User: A tyrosine at the end of a target helix sits in the middle of this site. How does the nanobody meet it? The target is an AraC family transcriptional regulator from Mageeibacillus indolicus, possibly just one domain of it.

Target: MPENEGVKGSASRRLNDEELLQAIKLYLHDNYAQQLNMKKMAEHFKVSVYRLQNVFAKVESGSIHSYIKNYRLKMAAGFLTDTGLPIGEIARRIGYESHSKFARAFCQYSGFSPLKFRKLNRK

Starting nanobody: QVQLVESGGGLVQPGRSLRLSCAASGYISSLNAMAWYRQAPGKQRELVASIVGPRITAYADSVKGRFTISRDNGKNTVYLQMNSLKPEDTAVYYCNVLGKDYWGQGTQVTVSS

Modelled complex:
């Protein structure tokens, strides 16, 4: 629980919705490759699952699950353009166990397969 | 419900340029990829260019080096700068959020000598 004590502002006063949203986004960005667990998040922030979902829905289009899926795929686009990592390694780094599921999701997300996306962004 | 409105098309001579704009009427997350497509008469709609975040772009081979997709700081506007236009670029051009199946009216681009 030391991490919860490190969020002193939240421990000494209630976070407003905007402050909570920013904290949720930071948490998701630091943990995007891990499986999402709403109950664990609610416990971490010391709020209800309802409040987590409600705060997020007010500001962001879509669910927390949709948000992290899109964040993973955005990170993958960055890896494809900025690194020479094998496609399968990129899939694993962003939290996909299946190369084929990653390729399908990335194509739906970016309009191109991972291989073609990399090729079209490299000279 | 997001509405997408394309504009900037027209009739131009080969070798000229046009800049297309796409304005969205609602929120589009900066995490969503945006794209331009085109559909020539009697052909299937094809992906021309996509942009992920503010700067990660990809292009179809037929337009690479001539077309540039851009986005106004993750805002609701996407552009397609089309240089060195060829008759083969004649089509109705559409923008969309990738993964969405809603289409606007598009904007006609005609390249003719």
């Amino acid at each position: 629980m030391p991490e919860n004590e490190g969020v002193k502002g939240s421990a000494s006063r209630r976070l407003n919705d905007e402050e909570l949203l920013q904290a949720i986004k930071l948490y998701l960005h630091d943990n995007y490759a891990q499986q999402l667990n709403m109950k664990k998040m609610a416990e971490h922030f010391k709020v209800s699952v309802y409040r987590l979902q409600n705060v997020f829905a007010k500001v962001e289009s879509g669910s927390i699950h949709s948000y992290i899926k899109n964040y993973r795929l955005k990170m993958a686009a960055g890896f494809l353009t900025d690194t020479g990592l094998p496609i399968g390694e990129i899939a694993r780094r962003i939290g996909y166990e299946s190369h084929s599921k990653f390729a399908r999701a990335f194509c739906q997300y970016s309009g191109f397969s991972p291989l073609k996306f990399r090729k079209l962004n490299r000279k | 419900q997001v509405q997408l409105v394309e504009s900037g098309g027209g009739l131009v001579q080969p070798g000229r340029s046009l800049r297309l704009s796409c304005a969205a009427s609602g929120y589009i997350s900066s995490l969503n990829a945006m794209a331009w497509y085109r559909q020539a008469p009697g052909k299937q709609r094809e992906l021309v260019a996509s942009i992920v975040g503010p700067r990660i772009t990809a292009y179809a081979d037929s337009v690479k080096g001539r077309f540039t997709i851009s986005r106004d700081n993750g805002k609701n506007t996407v552009y397609l700068q089309m240089n060195s236009l060829k008759p083969e670029d004649t089509a109705v051009y559409y923008c969309n959020v990738l993964g969405k199946d809603y289409w606007g009216q598009g904007t006609q681009v005609t390249v003719s000598s």

Advisor: That is the target's Tyr109, and all three binding loops reach it, through the binder's Leu31 and Ala33 in CDR1, Val52 in CDR2 and Leu98 in CDR3. Numbering is sequential along each chain rather than by an antibody scheme. Every structure and outcome here comes from computation, not measurement. Each mutant is made from, and compared with, the working design, meaning the best so far.

User: What does changing the binder's tyrosine 27 to tryptophan do in CDR1?

Advisor: It gives a predicted loss. Tyr27 hydrogen bonds to the target's Glu60, and the bulkier indole may be unable to take its place, though the mutant's pose is too uncertain to tell.

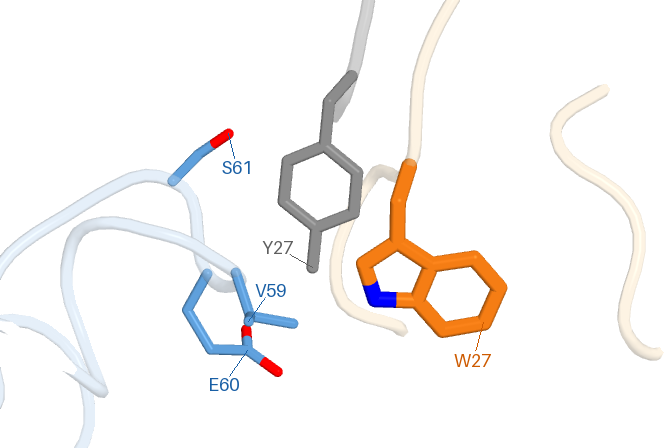
Tyrosine 27 to tryptophan near the target's Val59, Glu60 and Ser61, with the old side chain gray, the new one orange and target residues blue. In every panel, a dashed line is a polar contact in that particular model; the text follows the consensus of the predictions, so the two can differ.

User: What about serine 50 to lysine with alanine 58 to valine, both in CDR2?

Advisor: The pair underperforms badly in silico. Ser50 hydrogen bonds to the backbone of the target's Ser110, while Ala58 rests against its Phe112 and Phe117. Both replacements are larger and might crowd the interface, but no reliable pose emerges and neither can be singled out.

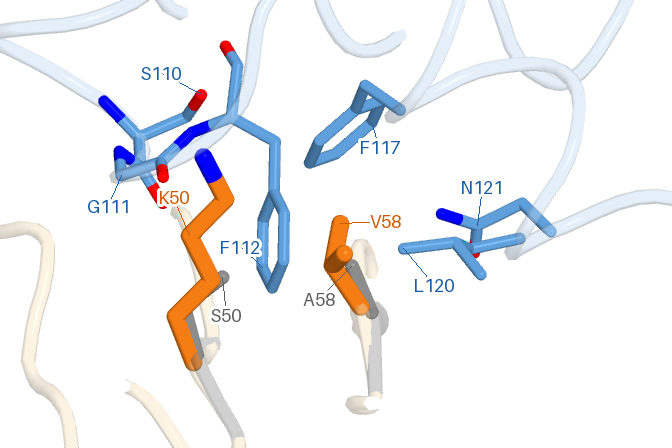
Serine 50 to lysine and alanine 58 to valine, laid onto the earlier pose near the target's Ser110, Phe112 and Phe117.

User: And tyrosine 59 to tryptophan, also in CDR2?

Advisor: The predicted loss is large. The binder's Tyr59 only grazes the target's Phe112 and Leu120, and the mutant cannot be placed with confidence, so the contacts leave this unexplained.

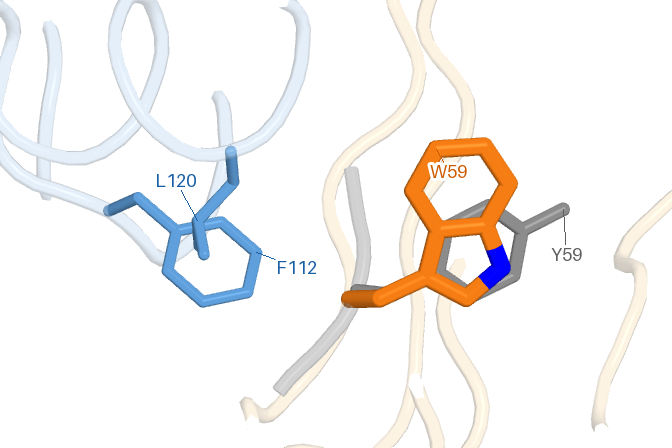
Tyrosine 59 to tryptophan, laid onto the earlier pose beside the target's Phe112 and Leu120.

User: How does leucine 31 to phenylalanine fare in CDR1?

Advisor: It underperforms in silico. Leu31 nestles against the target's Tyr67, Asn70, Tyr71 and Lys74, and its backbone hydrogen bonds to Tyr109. The mutant's pose is uncertain, but a rigid ring may be too big for that space.

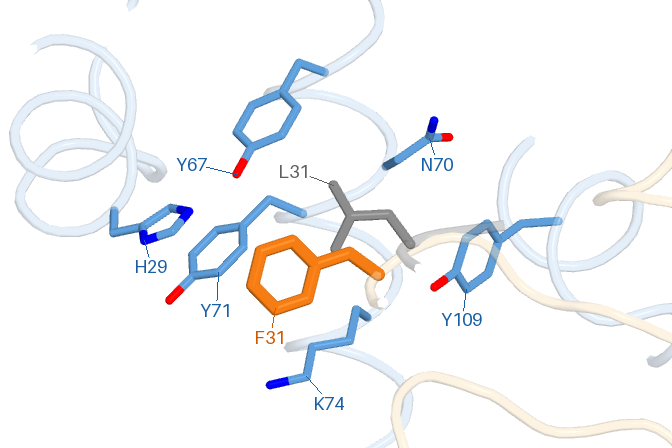
Leucine 31 to phenylalanine among the target's Tyr67, Asn70, Tyr71, Lys74 and Tyr109.

User: And leucine 31 to valine?

Advisor: This brings a large predicted gain and becomes the working design. Val31 no longer touches the target's Lys74 but keeps leucine's other contacts. Nearby, the binder's Ser29 gains a hydrogen bond to the target's Glu60, and the backbone of Ser30 gains one to Lys74. Given the phenylalanine result, a smaller side chain probably lets the loop settle better.

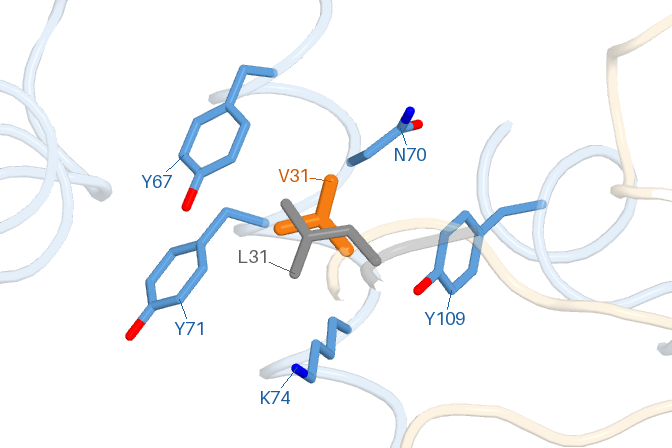
Leucine 31 to valine among the target's Tyr67, Asn70, Tyr71, Lys74 and Tyr109.

User: What does alanine 58 to valine do on its own?

Advisor: The result is a predicted loss. Val58 keeps the target's Phe112 and Phe117 and reaches Leu120, while the binder's Lys64 trades side-chain contact with Leu120 for a backbone hydrogen bond. However, the binder's Asp61 loses its salt bridge to the target's Lys116, and the Ser30 bond to Lys74 goes too. The extra bulk seems to nudge the binder out of position.

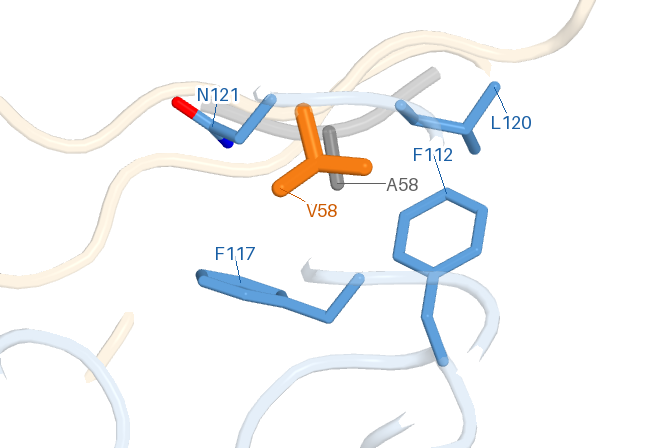
Alanine 58 to valine beside the target's Phe112, Phe117 and Leu120.

User: In CDR3, what about leucine 98 to arginine with glycine 99 to leucine?

Advisor: Together they outperform the working design in silico, and both carry forward. Leu98 lay against the target's Tyr109 and Ser110; Arg98 keeps Tyr109 and hydrogen bonds to the backbone of Gln108. Gly99 had no steady contact, whereas Leu99 covers Gln108 and Tyr109. The binder's Lys100 also gains a bond to the target's Glu60 backbone. Either mutation, or both, could be responsible.

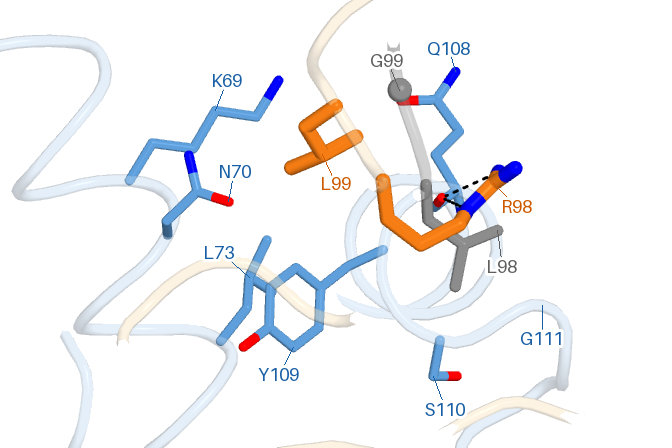
Leucine 98 to arginine and glycine 99 to leucine near the target's Gln108, Tyr109 and Ser110.

User: What happens with lysine 100 to threonine, next door?

Advisor: A predicted gain makes this the working design. Lys100 hydrogen bonded to the backbone of the target's Glu60 and Ser61, while Thr100 has no lasting target contact. The contacts therefore do not explain the gain, although holding a flexible lysine in place may cost more than its bonds return.

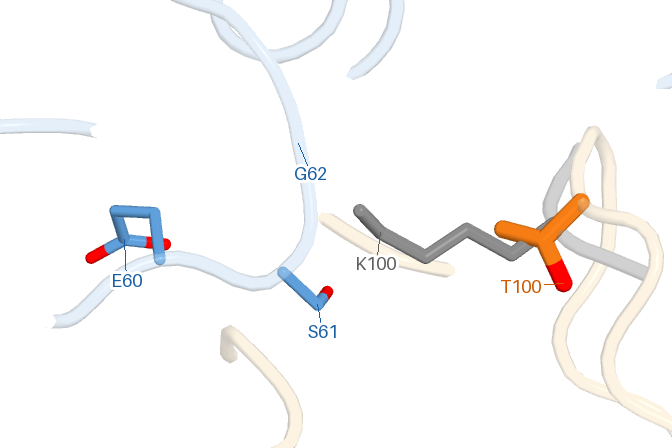
Lysine 100 to threonine near the target's Glu60 and Ser61.

User: Back in CDR2, how about serine 50 to aspartate with tyrosine 59 to asparagine?

Advisor: This mutant suffers a large predicted loss, with no dependable pose. Unlike serine, charged aspartate cannot donate a hydrogen bond, which may matter against the target's Ser110 backbone. Removing the Tyr59 ring from the edge of the target's Phe112 and Leu120 could also contribute.

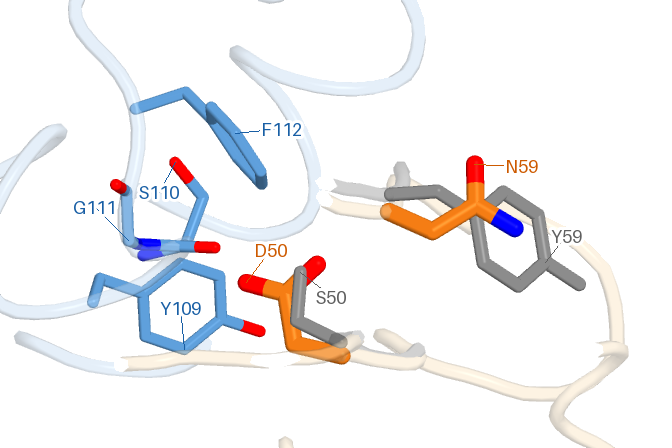
Serine 50 to aspartate and tyrosine 59 to asparagine, laid onto the earlier pose near the target's Ser110 and Phe112.

User: And serine 50 to aspartate with valine 52 to aspartate?

Advisor: They underperform severely in silico. Besides altering Ser50, this puts a charge where Val52 fits among the target's Lys74, Ala77, Tyr109 and Phe117. Burying carboxylates on a largely nonpolar surface is probably costly, though no trustworthy pose confirms it.

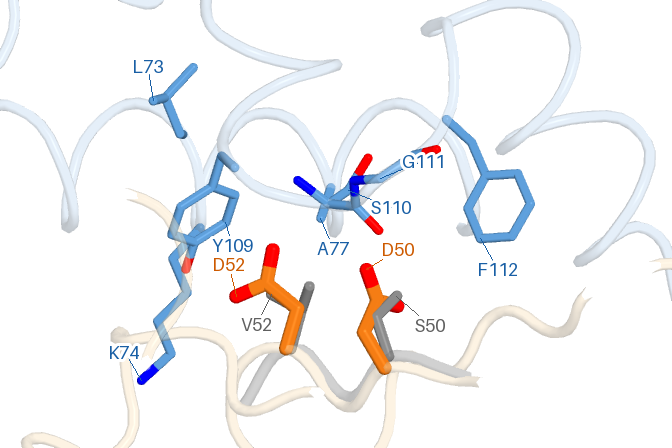
Serine 50 and valine 52 to aspartate, laid onto the earlier pose near the target's Lys74, Ala77, Tyr109 and Ser110.

User: What of serine 30 to arginine in CDR1, with arginine 98 to leucine?

Advisor: A large predicted loss follows, and the pose is unresolved. Ser30 now only brushes the target's Lys74, where arginine would bring like charges together, and Leu98 cannot make arginine's bond to the target's Gln108 backbone. Either might hurt.

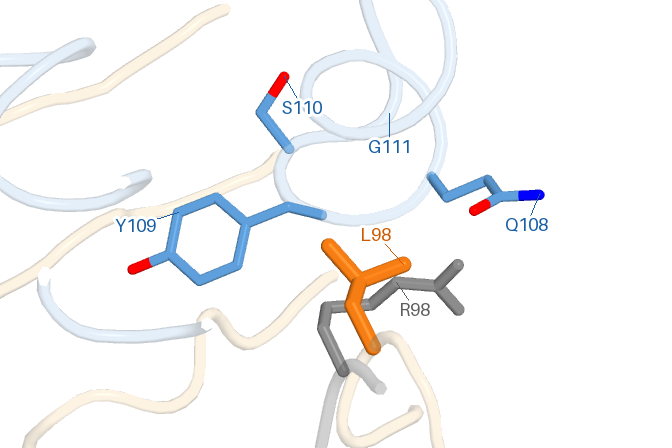
Arginine 98 to leucine near the target's Gln108, Tyr109 and Ser110.

User: And arginine 98 to leucine alone?

Advisor: By itself it underperforms by a wide margin in silico. Leu98 touches the target's Tyr109 and Ser110, but the Gln108 bond is gone, and the binder's Leu99 loses a contact it had with the target's Lys69. This suggests that arginine both grips the end of the helix and positions its neighbor.

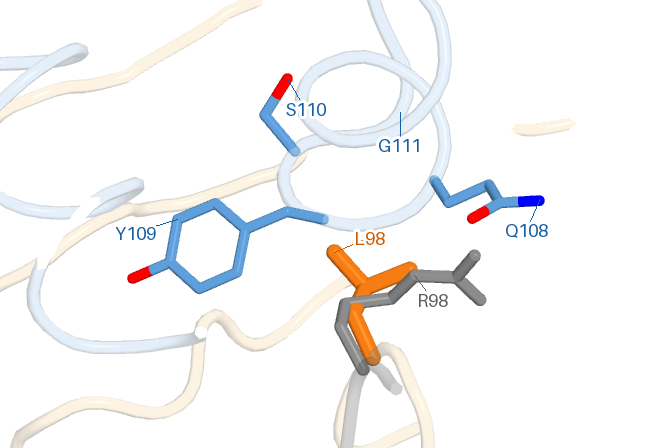
Arginine 98 to leucine beside the target's Gln108, Tyr109 and Ser110.

User: How does alanine 58 to leucine compare?

Advisor: It comes out as a predicted loss. Leu58 still meets the target's Phe112 and Phe117, and the binder's Ile56 picks up the target's Thr81. Yet the binder's Val52 leaves Phe117, its Thr57 loses a backbone hydrogen bond to the target's Asn121, and the salt bridge from Asp61 to Lys116 breaks. As with valine, added bulk appears to displace the neighbors.

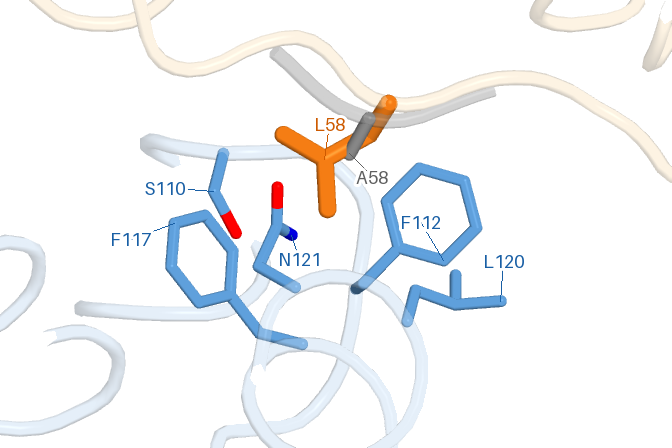
Alanine 58 to leucine beside the target's Phe112, Phe117 and Asn121.

User: What about isoleucine 56 to valine with threonine 57 to leucine, in CDR2?

Advisor: The pair shows a large predicted loss and no convincing pose. Valine may cover the target's Ala77 and Phe117 less well than Ile56 does. Thr57 bonds to the target's Asn121 through its backbone, so any harm from leucine may be indirect. Their effects cannot be separated.

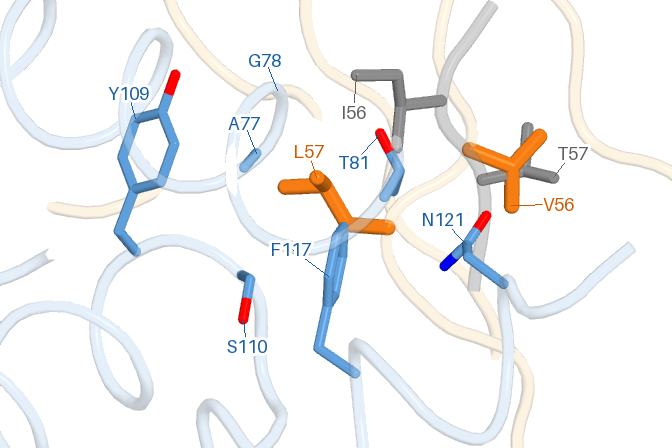
Isoleucine 56 to valine and threonine 57 to leucine, laid onto the earlier pose near the target's Ala77, Phe117 and Asn121.

User: And tyrosine 27 to asparagine?

Advisor: It is about level in silico, so tyrosine stays. Tyr27 by now simply leans on the target's Glu60. Asn27 instead hydrogen bonds to the backbone of the target's Val59, and through its own backbone to Ser61, apparently an even trade.

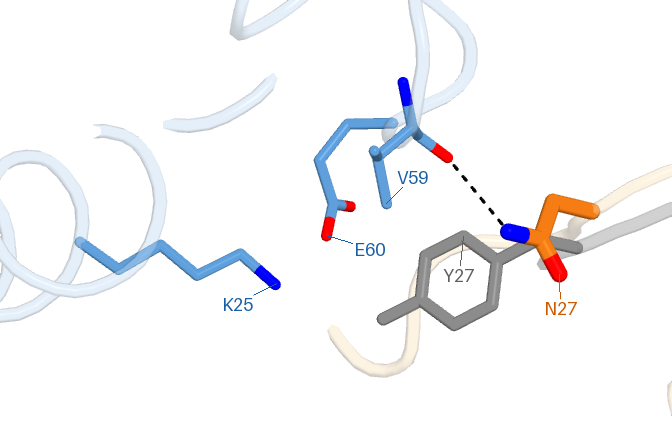
Tyrosine 27 to asparagine near the target's Val59 and Glu60.

User: What do glycine 53 to phenylalanine in CDR2 and leucine 99 to isoleucine do?

Advisor: They produce a large predicted loss. Phe53, like glycine, hardly reaches the target's Lys74. Ile99 keeps the target's Tyr109 but exchanges Lys69 and Gln108 for Asn70, and the binder's Asn32 loses its hydrogen bond to Asn70. Isoleucine's branching may fit poorly, or the loop may need glycine's flexibility.

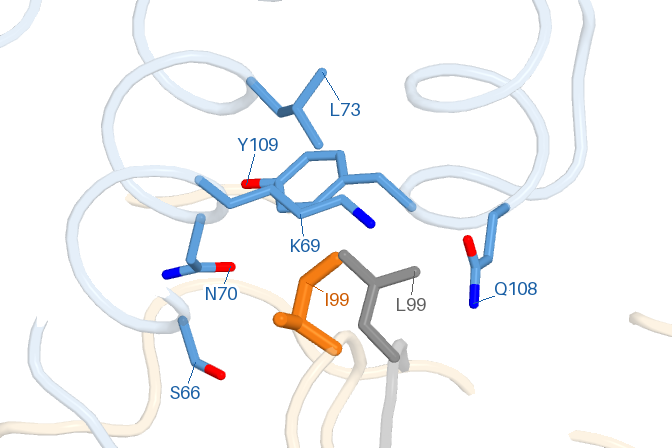
Leucine 99 to isoleucine among the target's Lys69, Asn70, Gln108 and Tyr109.

User: How about alanine 33 to isoleucine in CDR1?

Advisor: In silico it underperforms heavily. Ala33 sits against the target's Tyr109, and Ile33 also reaches Ser110. The binder's Tyr27, Arg55 and Lys64 find new polar partners in the target's Lys25, Asp82 and Lys119 backbone, respectively. But centrally, the binder's Asn32 and Ser50 lose their bonds to Asn70 and Ser110, and Val52 leaves the target's Ala77. Isoleucine probably acts as a wedge.

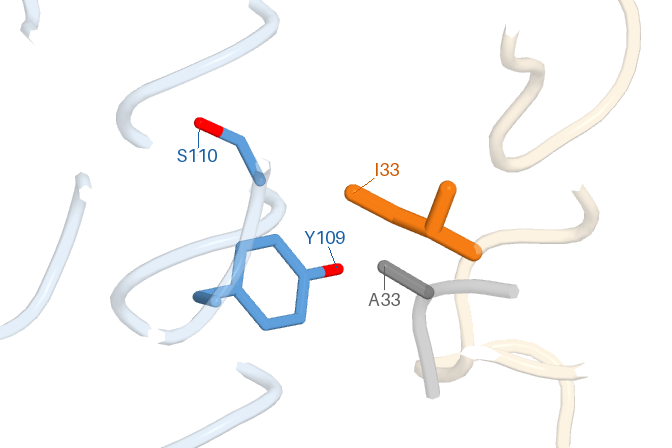
Alanine 33 to isoleucine beside the target's Tyr109 and Ser110.

User: And arginine 98 to isoleucine?

Advisor: The outcome is a large predicted loss. Like leucine, Ile98 contacts the target's Tyr109 and Ser110 but cannot bond to Gln108. The binder's Leu99 again loses the target's Lys69, and Asn32 loses its bond to Asn70. Nonpolar contact alone seems insufficient here.

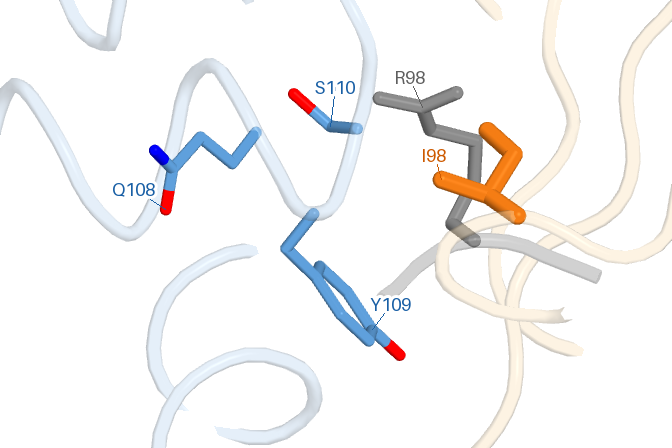
Arginine 98 to isoleucine beside the target's Gln108, Tyr109 and Ser110.

User: Which design is best overall, and what does this target want?

Advisor: The best carries leucine 31 to valine, leucine 98 to arginine, glycine 99 to leucine and lysine 100 to threonine. It shows a large predicted gain over the start, with a confidently modelled interface.

Final nanobody: QVQLVESGGGLVQPGRSLRLSCAASGYISSVNAMAWYRQAPGKQRELVASIVGPRITAYADSVKGRFTISRDNGKNTVYLQMNSLKPEDTAVYYCNVRLTDYWGQGTQVTVSS

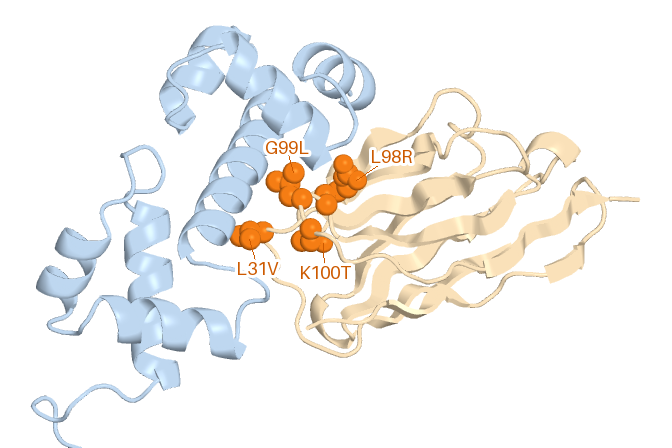
The whole final complex, with the target pale blue, the binder pale orange and side chains that differ from the start as orange spheres.

The predictions favor a close, mostly nonpolar fit around the target's Tyr109, made by the binder's Val31, Ala33, Val52 and Leu99, with Arg98 hydrogen bonding to the target's Gln108 backbone. They also favor a small Ala58 against the target's Phe112 and Phe117, where the binder's framework Leu47 and CDR2 Ile56 add cover. The binder's Ser29, Asn32, Ser50, Thr57 and Asp61 supply polar links to the target's Glu60, Asn70, Ser110, Asn121 and Lys116, respectively. At the edge, binder position 27 accepts tyrosine or asparagine, and position 100 does better with threonine than lysine.

They disfavor extra bulk at binder positions 31, 33 and 58, tryptophan at 27 or 59, and leucine or isoleucine at 98. Charges at 50 and 52 also look unfavorable, though they appear only in paired mutations. Above all, the predictions favor preserving the central fit over adding contacts that disturb it.